# Designing a minibinder against the cyclin-dependent kinases regulatory subunit

The target is a eukaryotic cyclin-dependent kinases regulatory subunit.

Target sequence: MGQIQYSEKYFDDTYEYRHVVLPAEVAKLLPKNRLLSENEWRAIGVQQSRGWVHYAIHRPEPHIMLFRRPLNFQQQQESQAQSIMAK

Starting binder sequence: RERRLFLRLYAYDEDDEEFQELLRALAALGEPRIFVHFSARRKGGTVTVRFVAADGTSASITFPVRSRRDRRYLYLPILHAMRLLLERLRRR

Predicted structure:
């Protein structure tokens, strides 16, 4: 069974981004041309911190999921969750 | 030097369907010629690529260039910058 591959982050002035490459077995679980909610992409096995949004589909390679979240999201969450930092 | 760095990072097929759709969408907005400015800054092992339309509207993306193994998918950030330019042009 192949592994899910997680890219390093890249960013513009508003968002940080990550792409996730699914092995064929997992990619079969993706609906065609539909963005997944957090619960849905967690259910197929994608494991990443909160705040990531499946925001676009790369049609030539639909097994690659495109994620983004606000650039300062993790900093804001760290400030609000100072007592516990998991992951 | 920056152009040569971009060509080494930019491994995409001009016949790529996503790229061609982005070009057609830009042409439909009256931007048949986009001035592409590639700026590479090696500070901290990152590269910034910037696309600039004729009216000065721009979009850029910054990504790390740390490992040759990670370069397999670098066309994705570049396509994103083109997509972001398109979105910004649609809002004007």
């Amino acid at each position: 069974m192949g592994q899910i591959q997680y890219s390093e982050k890249y960013f513009d002035d508003t968002y940080e981004y990550r792409h996730v490459v699914l092995p064929a077995e997992v990619a079969k679980l993706l609906p065609k041309n539909r963005l997944l909610s957090e619960n849905e992409w967690r259910a197929i096995g994608v494991q990443q911190s909160r705040g990531w949004v499946h925001y676009a589909i790369h049609r030539p390679e639909p097994h690659i999921m495109l994620f983004r979240r606000p650039l300062n999201f993790q900093q804001q969450q760290e400030s609000q969750a100072q007592s516990i930092m998991a992951k | 030097r920056e152009r040569r760095l971009f060509l080494r990072l930019y491994a995409y097929d001009e016949d790529d369907e996503e790229f061609q759709e982005l070009l057609r969408a830009l042409a439909a907005l009256g931007e048949p010629r986009i001035f592409v400015h590639f700026s590479a800054r090696r500070k901290g092992g990152t590269v910034t690529v910037r696309f600039v339309a004729a009216d000065g509207t721009s979009a850029s993306i910054t990504f790390p260039v740390r490992s040759r193994r990670d370069r397999r998918y670098l066309y994705l950030p570049i396509l994103h910058a083109m997509r972001l330019l398109l979105e910004r042009l649609r809002r004007r």

All structures and outcomes described here are computed predictions, not laboratory measurements.

## 1. Positions 76 and 88

The first design changes L to F at position 76 and R to L at position 88, and predicted affinity decreases sharply. Both residues lie on the binder's third helix. In the starting design, L76 nestles against the target's H19, H58 and I64, while R88 forms a salt bridge with the target's D13. The variant has no reliable bound arrangement from which to read new contacts. A phenyl ring may be too bulky at 76, and leucine cannot pair with aspartate, but either could be responsible. The starting design stays.

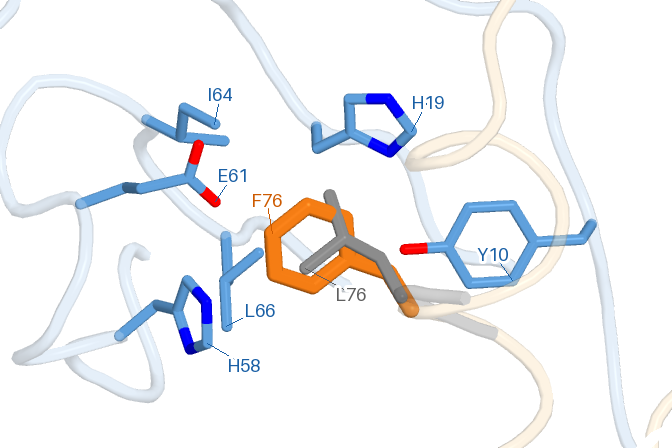
L to F at position 76 near target H19, H58 and I64, with the old side chain gray, the new one orange and target residues blue. These views use one predicted model apiece and draw its polar contacts as dashes; the description keeps to bonds found in a majority of the models.

## 2. Positions 75 and 88

Changing Y to R at position 75 and R to H at position 88 is predicted to be very harmful. The binder's Y75, also on the third helix, rests on the target's H58 and hydrogen bonds to its E61. Arginine gives up that aromatic ring, and histidine at 88 is shorter than arginine and usually neutral, a poor partner for the target's D13. These explanations are inferences, since the complex cannot be modelled with confidence. Neither substitution is kept.

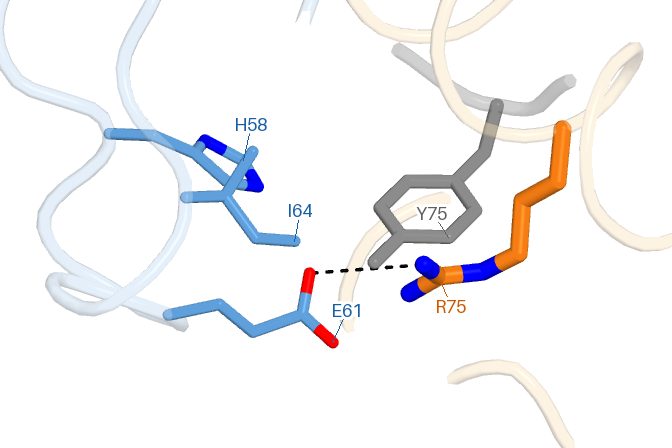
Y to R at position 75, with target H58, E61 and I64.

## 3. Position 80

A single substitution, H to A at position 80, is expected to enhance affinity. The histidine, in the middle of the third helix, both hydrogen bonds to the target's Y17 and leans against it. Alanine keeps only the packing, but contacts appear elsewhere: binder F63 meets target Y10, binder R83 meets target A56, and binder E87 forms a salt bridge with target R68. Binder E18 loses touch with target P60. The smaller side chain probably lets the helix seat more comfortably, which seems worth more than the hydrogen bond. This becomes the best design so far.

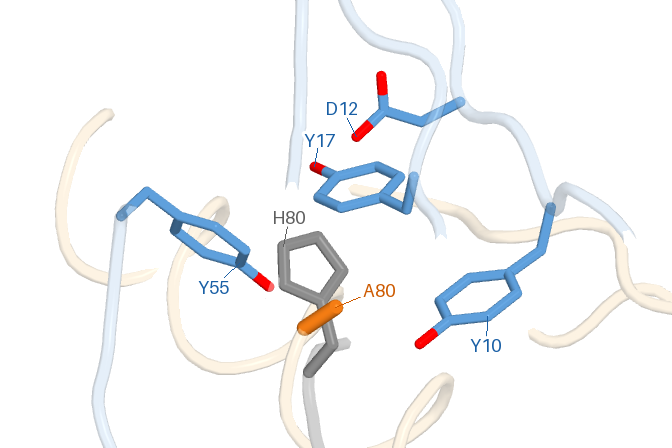
H to A at position 80, among target Y10, D12, Y17 and Y55.

## 4. Positions 63 and 76

With F to E at position 63 and L to K at position 76, predicted affinity falls far below that of the best design so far. F63, on the binder's third strand, lies against the target's Y10, and binder L76 here contacts the target's H19, H58 and L66. No convincing complex emerges for the variant. Both substitutions put a charge where a nonpolar side chain was packed, and the cost of stripping water from those charges is a likely explanation. Both are dropped.

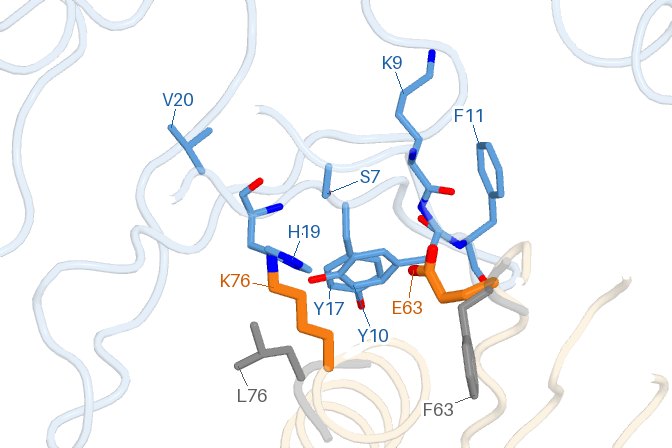
L to K at position 76 and F to E at position 63, laid onto the earlier design's pose near target Y10, Y17 and H19.

## 5. Positions 21 and 61

This design carries E to Q at position 21 and I to K at position 61, and is expected to reduce affinity greatly. Binder E21, on the second helix, pairs with the target's R59 in the starting design but by now has no stable partner. Binder I61, on the third strand, sits against three target aromatics, Y10, F11 and Y17. The variant's placement is uncertain, but a charged lysine in that cluster is a stronger suspect than the mild change at 21. The design is set aside.

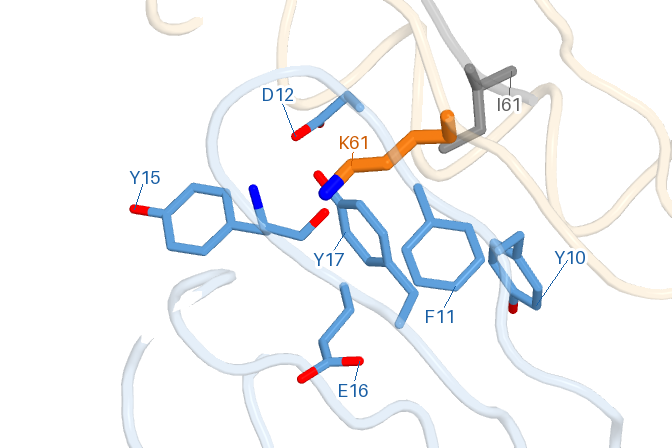
I to K at position 61, laid onto the earlier design's pose beside target Y10, F11 and Y17.

## 6. Positions 62 and 66

Substituting T to F at position 62 and R to E at position 66 is predicted to be harmful. Binder residue 62, on the third strand, hydrogen bonds to the target's F11 through both backbones, and that bond survives. The clearer difference is in the following binder loop, where R66 had a salt bridge with the target's E8 and E66 now brings a like charge close to it. Repulsion plausibly accounts for the loss, although the phenylalanine may contribute. Neither change goes forward.

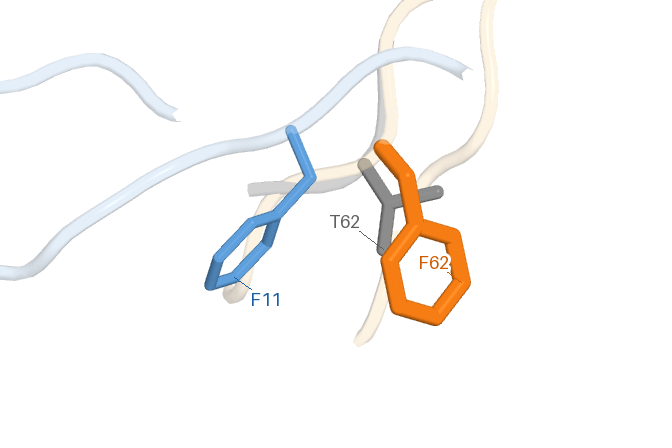
T to F at position 62, next to target F11.

## 7. Positions 61 and 76

Predicted affinity decreases steeply on changing I to W at position 61 and L to F at position 76. The binder's isoleucine fits against the target's Y10, F11 and Y17, and its leucine against H19, H58 and L66. With both enlarged, the binder finds no dependable position on the target. The replacements are still hydrophobic, so size and shape are the likely problem. As in design 1, F76 comes with a second substitution and cannot be blamed alone. The aliphatic residues stay.

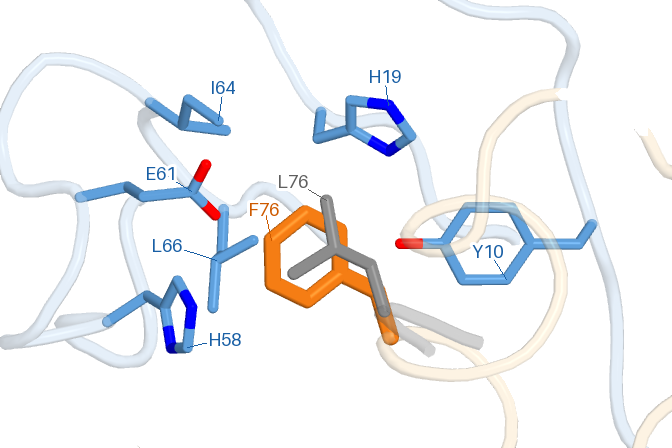
L to F at position 76, surrounded by target H19, H58, I64 and L66.

## 8. Positions 18 and 88

E to F at position 18 together with R to M at position 88 is expected to reduce affinity. From the binder's second helix, E18 touches the target's H58 and pairs with its R59. Binder R88 engages the target's D13 by a salt bridge and T14 by a hydrogen bond. Neither replacement holds a lasting contact. Binder L76 also parts from target L66, and binder L84 from target D12, while binder T62 gains packing on target F11. Giving up polar contacts at two sites for so little probably explains the result, and the pair is discarded.

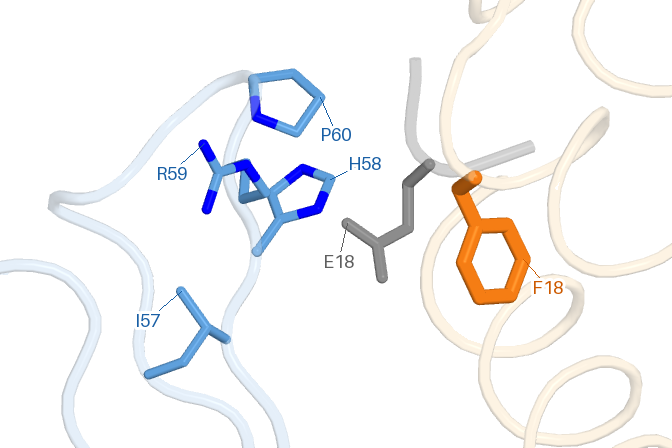
E to F at position 18, near target H58, R59 and P60.

## 9. Positions 84 and 91

Here the substitutions are L to H at position 84 and R to A at position 91, and predicted affinity increases. Toward the end of the third helix, binder L84 lies against the target's D12, offering only hydrocarbon to a carboxylate. Histidine hydrogen bonds to that aspartate and also rests on the target's Y15, suiting a spot that is both acidic and aromatic. Binder residue 91 has no persistent target contact in either form. H84 is therefore the likelier source of the gain, though it is not tested alone. Both join the best design so far.

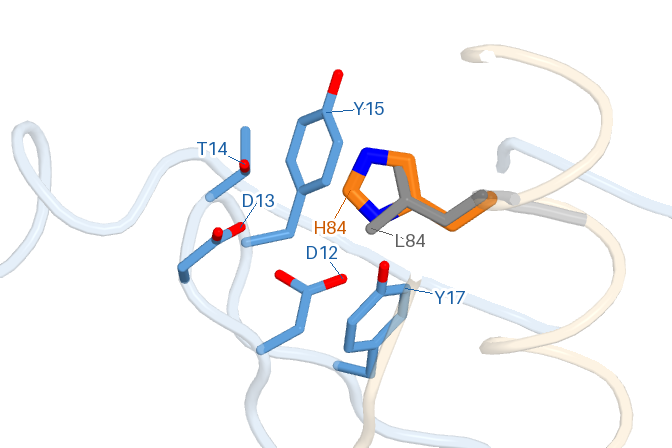
L to H at position 84, with target D12, Y15 and Y17.

## 10. Position 17

Changing E to P at position 17 is predicted to be harmless, leaving affinity about the same. The glutamate, on the binder's second helix, only grazes the target's P60, whereas proline packs against it. A small contact at the rim of the interface apparently adds little. E17 is retained.

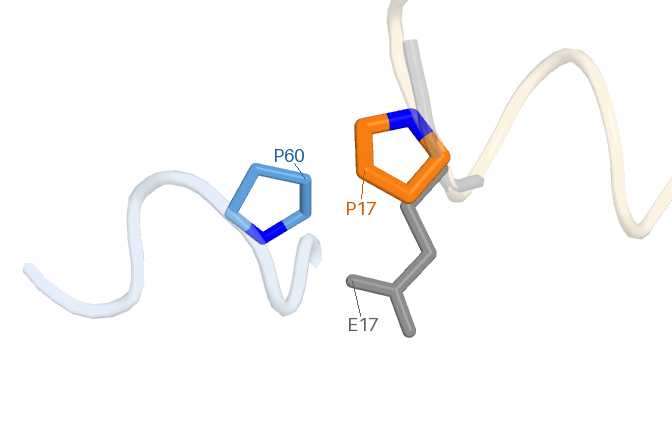
E to P at position 17, beside target P60.

## 11. Positions 75 and 88

The combination of Y to R at position 75 and R to Q at position 88 is expected to reduce affinity. Binder R75 forms a salt bridge with the target's E61, replacing the tyrosine's hydrogen bond, but loses the packing on target H58. Binder Q88 keeps neither of the arginine's links to target D13 and T14. The new ion pair evidently does not cover these losses, and the design is not adopted.

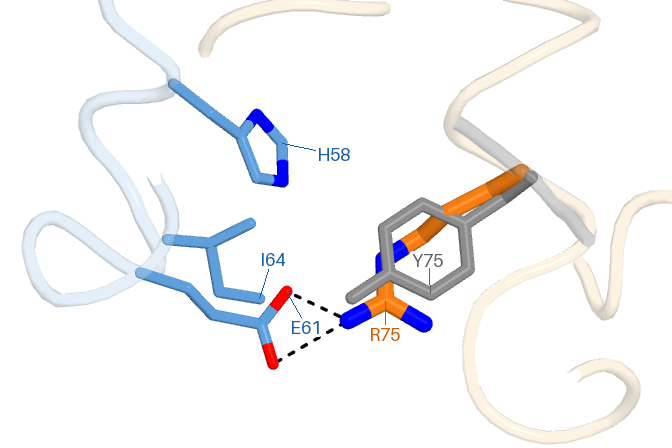
Y to R at position 75, shown with target H58, E61 and I64.

## 12. Positions 18 and 29

E to V at position 18, with L to Y at position 29, is predicted to be helpful. Both are on the binder's second helix. E18 at this stage hydrogen bonds to the target's H58 and the backbone of R59, and lies against H58 and P60. Valine gives up the hydrogen bonds but keeps the packing, and binder E17 now settles on target P60 too. A compact nonpolar group may suit these two rings, where the larger phenylalanine of design 8 made no lasting contact. Residue 29 has no stable contact before or after, though it could act through the binder's fold. Both are carried forward.

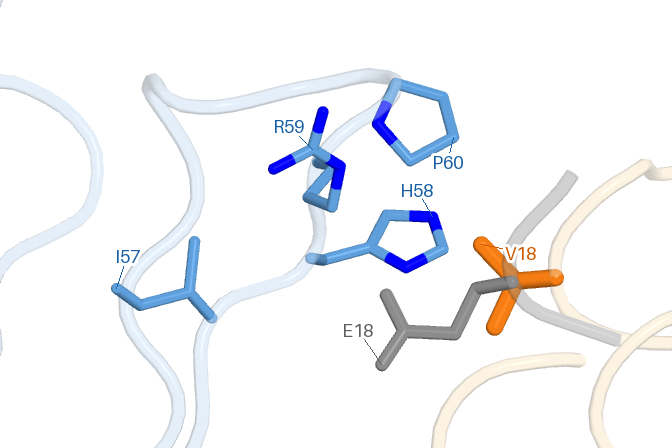
E to V at position 18, near target H58, R59 and P60.

## 13. Positions 75 and 80

When Y to E at position 75 is paired with A to V at position 80, predicted affinity decreases heavily. Binder E75 loses the tyrosine's contacts with target H58 and E61, and the latter shares its charge. Binder V80 reaches target Y10 as well as Y17, yet three other contacts disappear: binder E17 with target P60, binder V18 with target H58, and binder E87 with target R68. Valine may prop the helix away, as histidine seemed to, but its effect cannot be separated from the loss of tyrosine. Y75 and A80 remain.

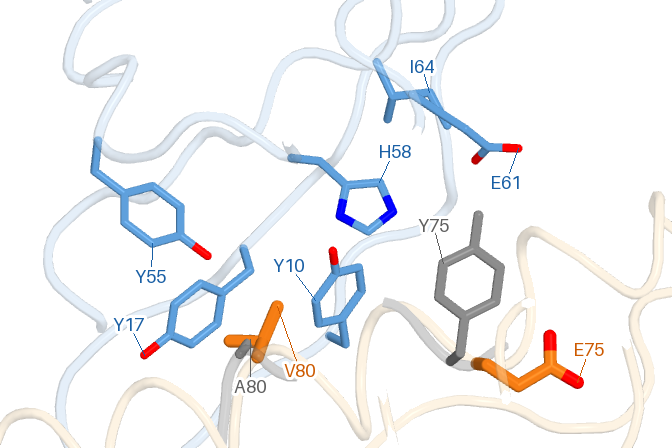
A to V at position 80 and Y to E at position 75, with target Y10, Y17, H58 and E61.

## 14. Positions 44 and 46

G to Y at position 44 and T to E at position 46 leave predicted affinity essentially unchanged. These residues, in a binder loop and the second strand respectively, do not engage the target before or after, which is probably why added bulk and charge are tolerated. They are not kept.

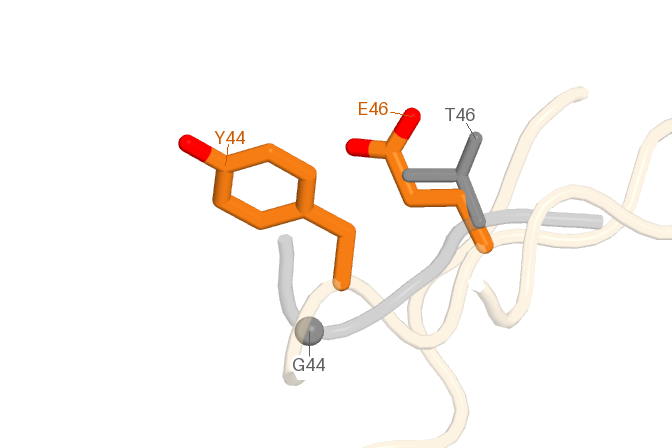
T to E at position 46 and G to Y at position 44, with no target residue close enough to draw.

## 15. Positions 17 and 84

A design with E to P at position 17 and H to K at position 84 is predicted to be harmful. Binder residue 17 touches target P60 either way, and proline was neutral in design 10, so suspicion falls on the lysine. K84 forms salt bridges with target D12 and D13 and a hydrogen bond with T14, but gives up histidine's packing on Y15. Binder T62 gains contact with target F11, while binder R88 loses its bond to target T14 and binder E87 its pairing with target R68. Lysine may be competing with R88 for the same loop. The best design so far stands.

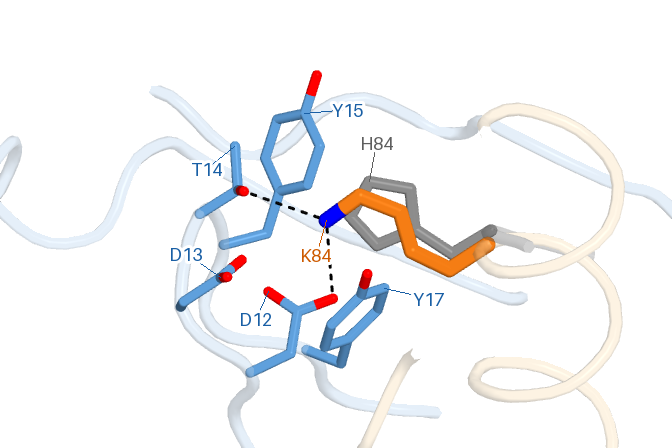
H to K at position 84, with target D12, D13, T14 and Y15.

## 16. Position 60

S to T at position 60 is expected to have little effect on affinity. On the binder's third strand, both residues merely brush the target's F11 and D12, so the extra methyl group seems to find nothing useful. Serine stays.

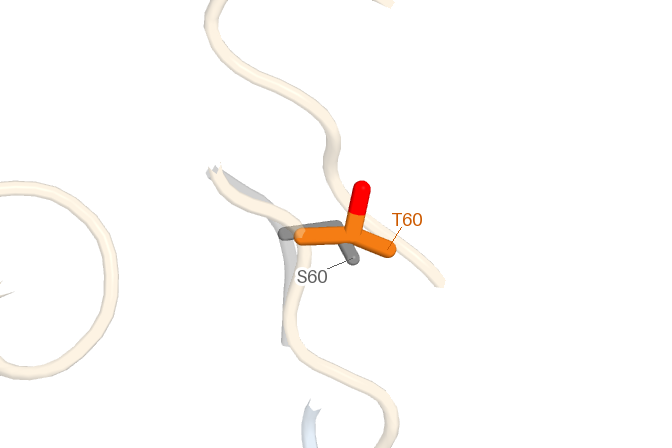
S to T at position 60, with no target residue near enough to be shown.

## 17. Position 38

Predicted affinity holds about level with F to V at position 38. Neither side chain on this part of the binder's first strand makes a sustained target contact, consistent with the neutral result. The substitution is left out.

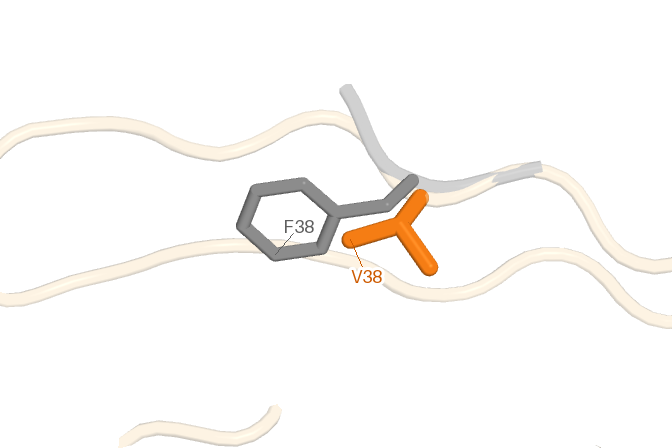
F to V at position 38, with no target residue within drawing range.

## 18. Position 37

Changing H to E at position 37 is predicted to be harmless, with no real gain. This first-strand binder residue has no regular target partner in either form. Binder E17 loses its contact with target P60, again suggesting that this contact matters little. H37 is retained.

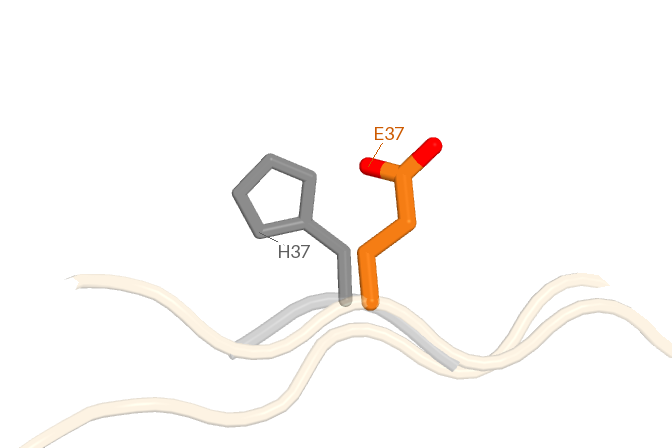
H to E at position 37, with no target residue close enough to appear.

## What this target wants from a binder

The best overall is design 12, which has a confidently modelled interface and is predicted to bind far better than the start. It carries E to V at position 18, L to Y at position 29, H to A at position 80, L to H at position 84 and R to A at position 91.

Final binder sequence: RERRLFLRLYAYDEDDEVFQELLRALAAYGEPRIFVHFSARRKGGTVTVRFVAADGTSASITFPVRSRRDRRYLYLPILAAMRHLLERLRAR

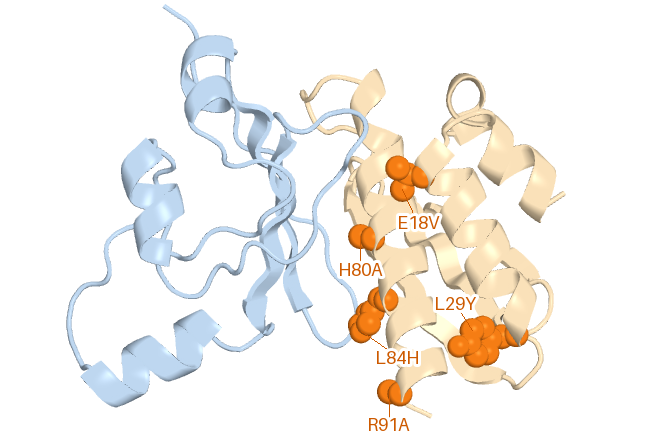
The whole final complex, with the target pale blue, the binder pale orange and side chains that differ from the start as orange spheres.

The predictions favor a closely fitted nonpolar center, built from the binder's third strand and third helix. Binder I61, F63 and P77 gather around target Y10, binder T62 bonds to the backbone of target F11, and binder Y73 and L76 cover target H19 and I64. Medium-sized aliphatic residues are preferred at 61 and 76: every design with a charge or an aromatic ring there fares much worse, though always alongside another change. Position 80, facing target Y17, is best kept small, and alanine there is the only gain isolated by a single substitution.

Around the target's H58, the models favor a compact valine at binder position 18 and a tyrosine at 75, whose ring packs while its hydroxyl group reaches target E61. At the target's acidic D12 and D13, they favor histidine at 84, which combines a hydrogen bond with packing on target Y15, and arginine at 88. Binder E87 adds a salt bridge with target R68.

The predictions argue against crowding or charging the center, removing R88, placing an acid near target E8 or E61, and trading ring packing for extra salt bridges. Changes at binder positions 37, 38, 44, 46 and 60 make little predicted difference.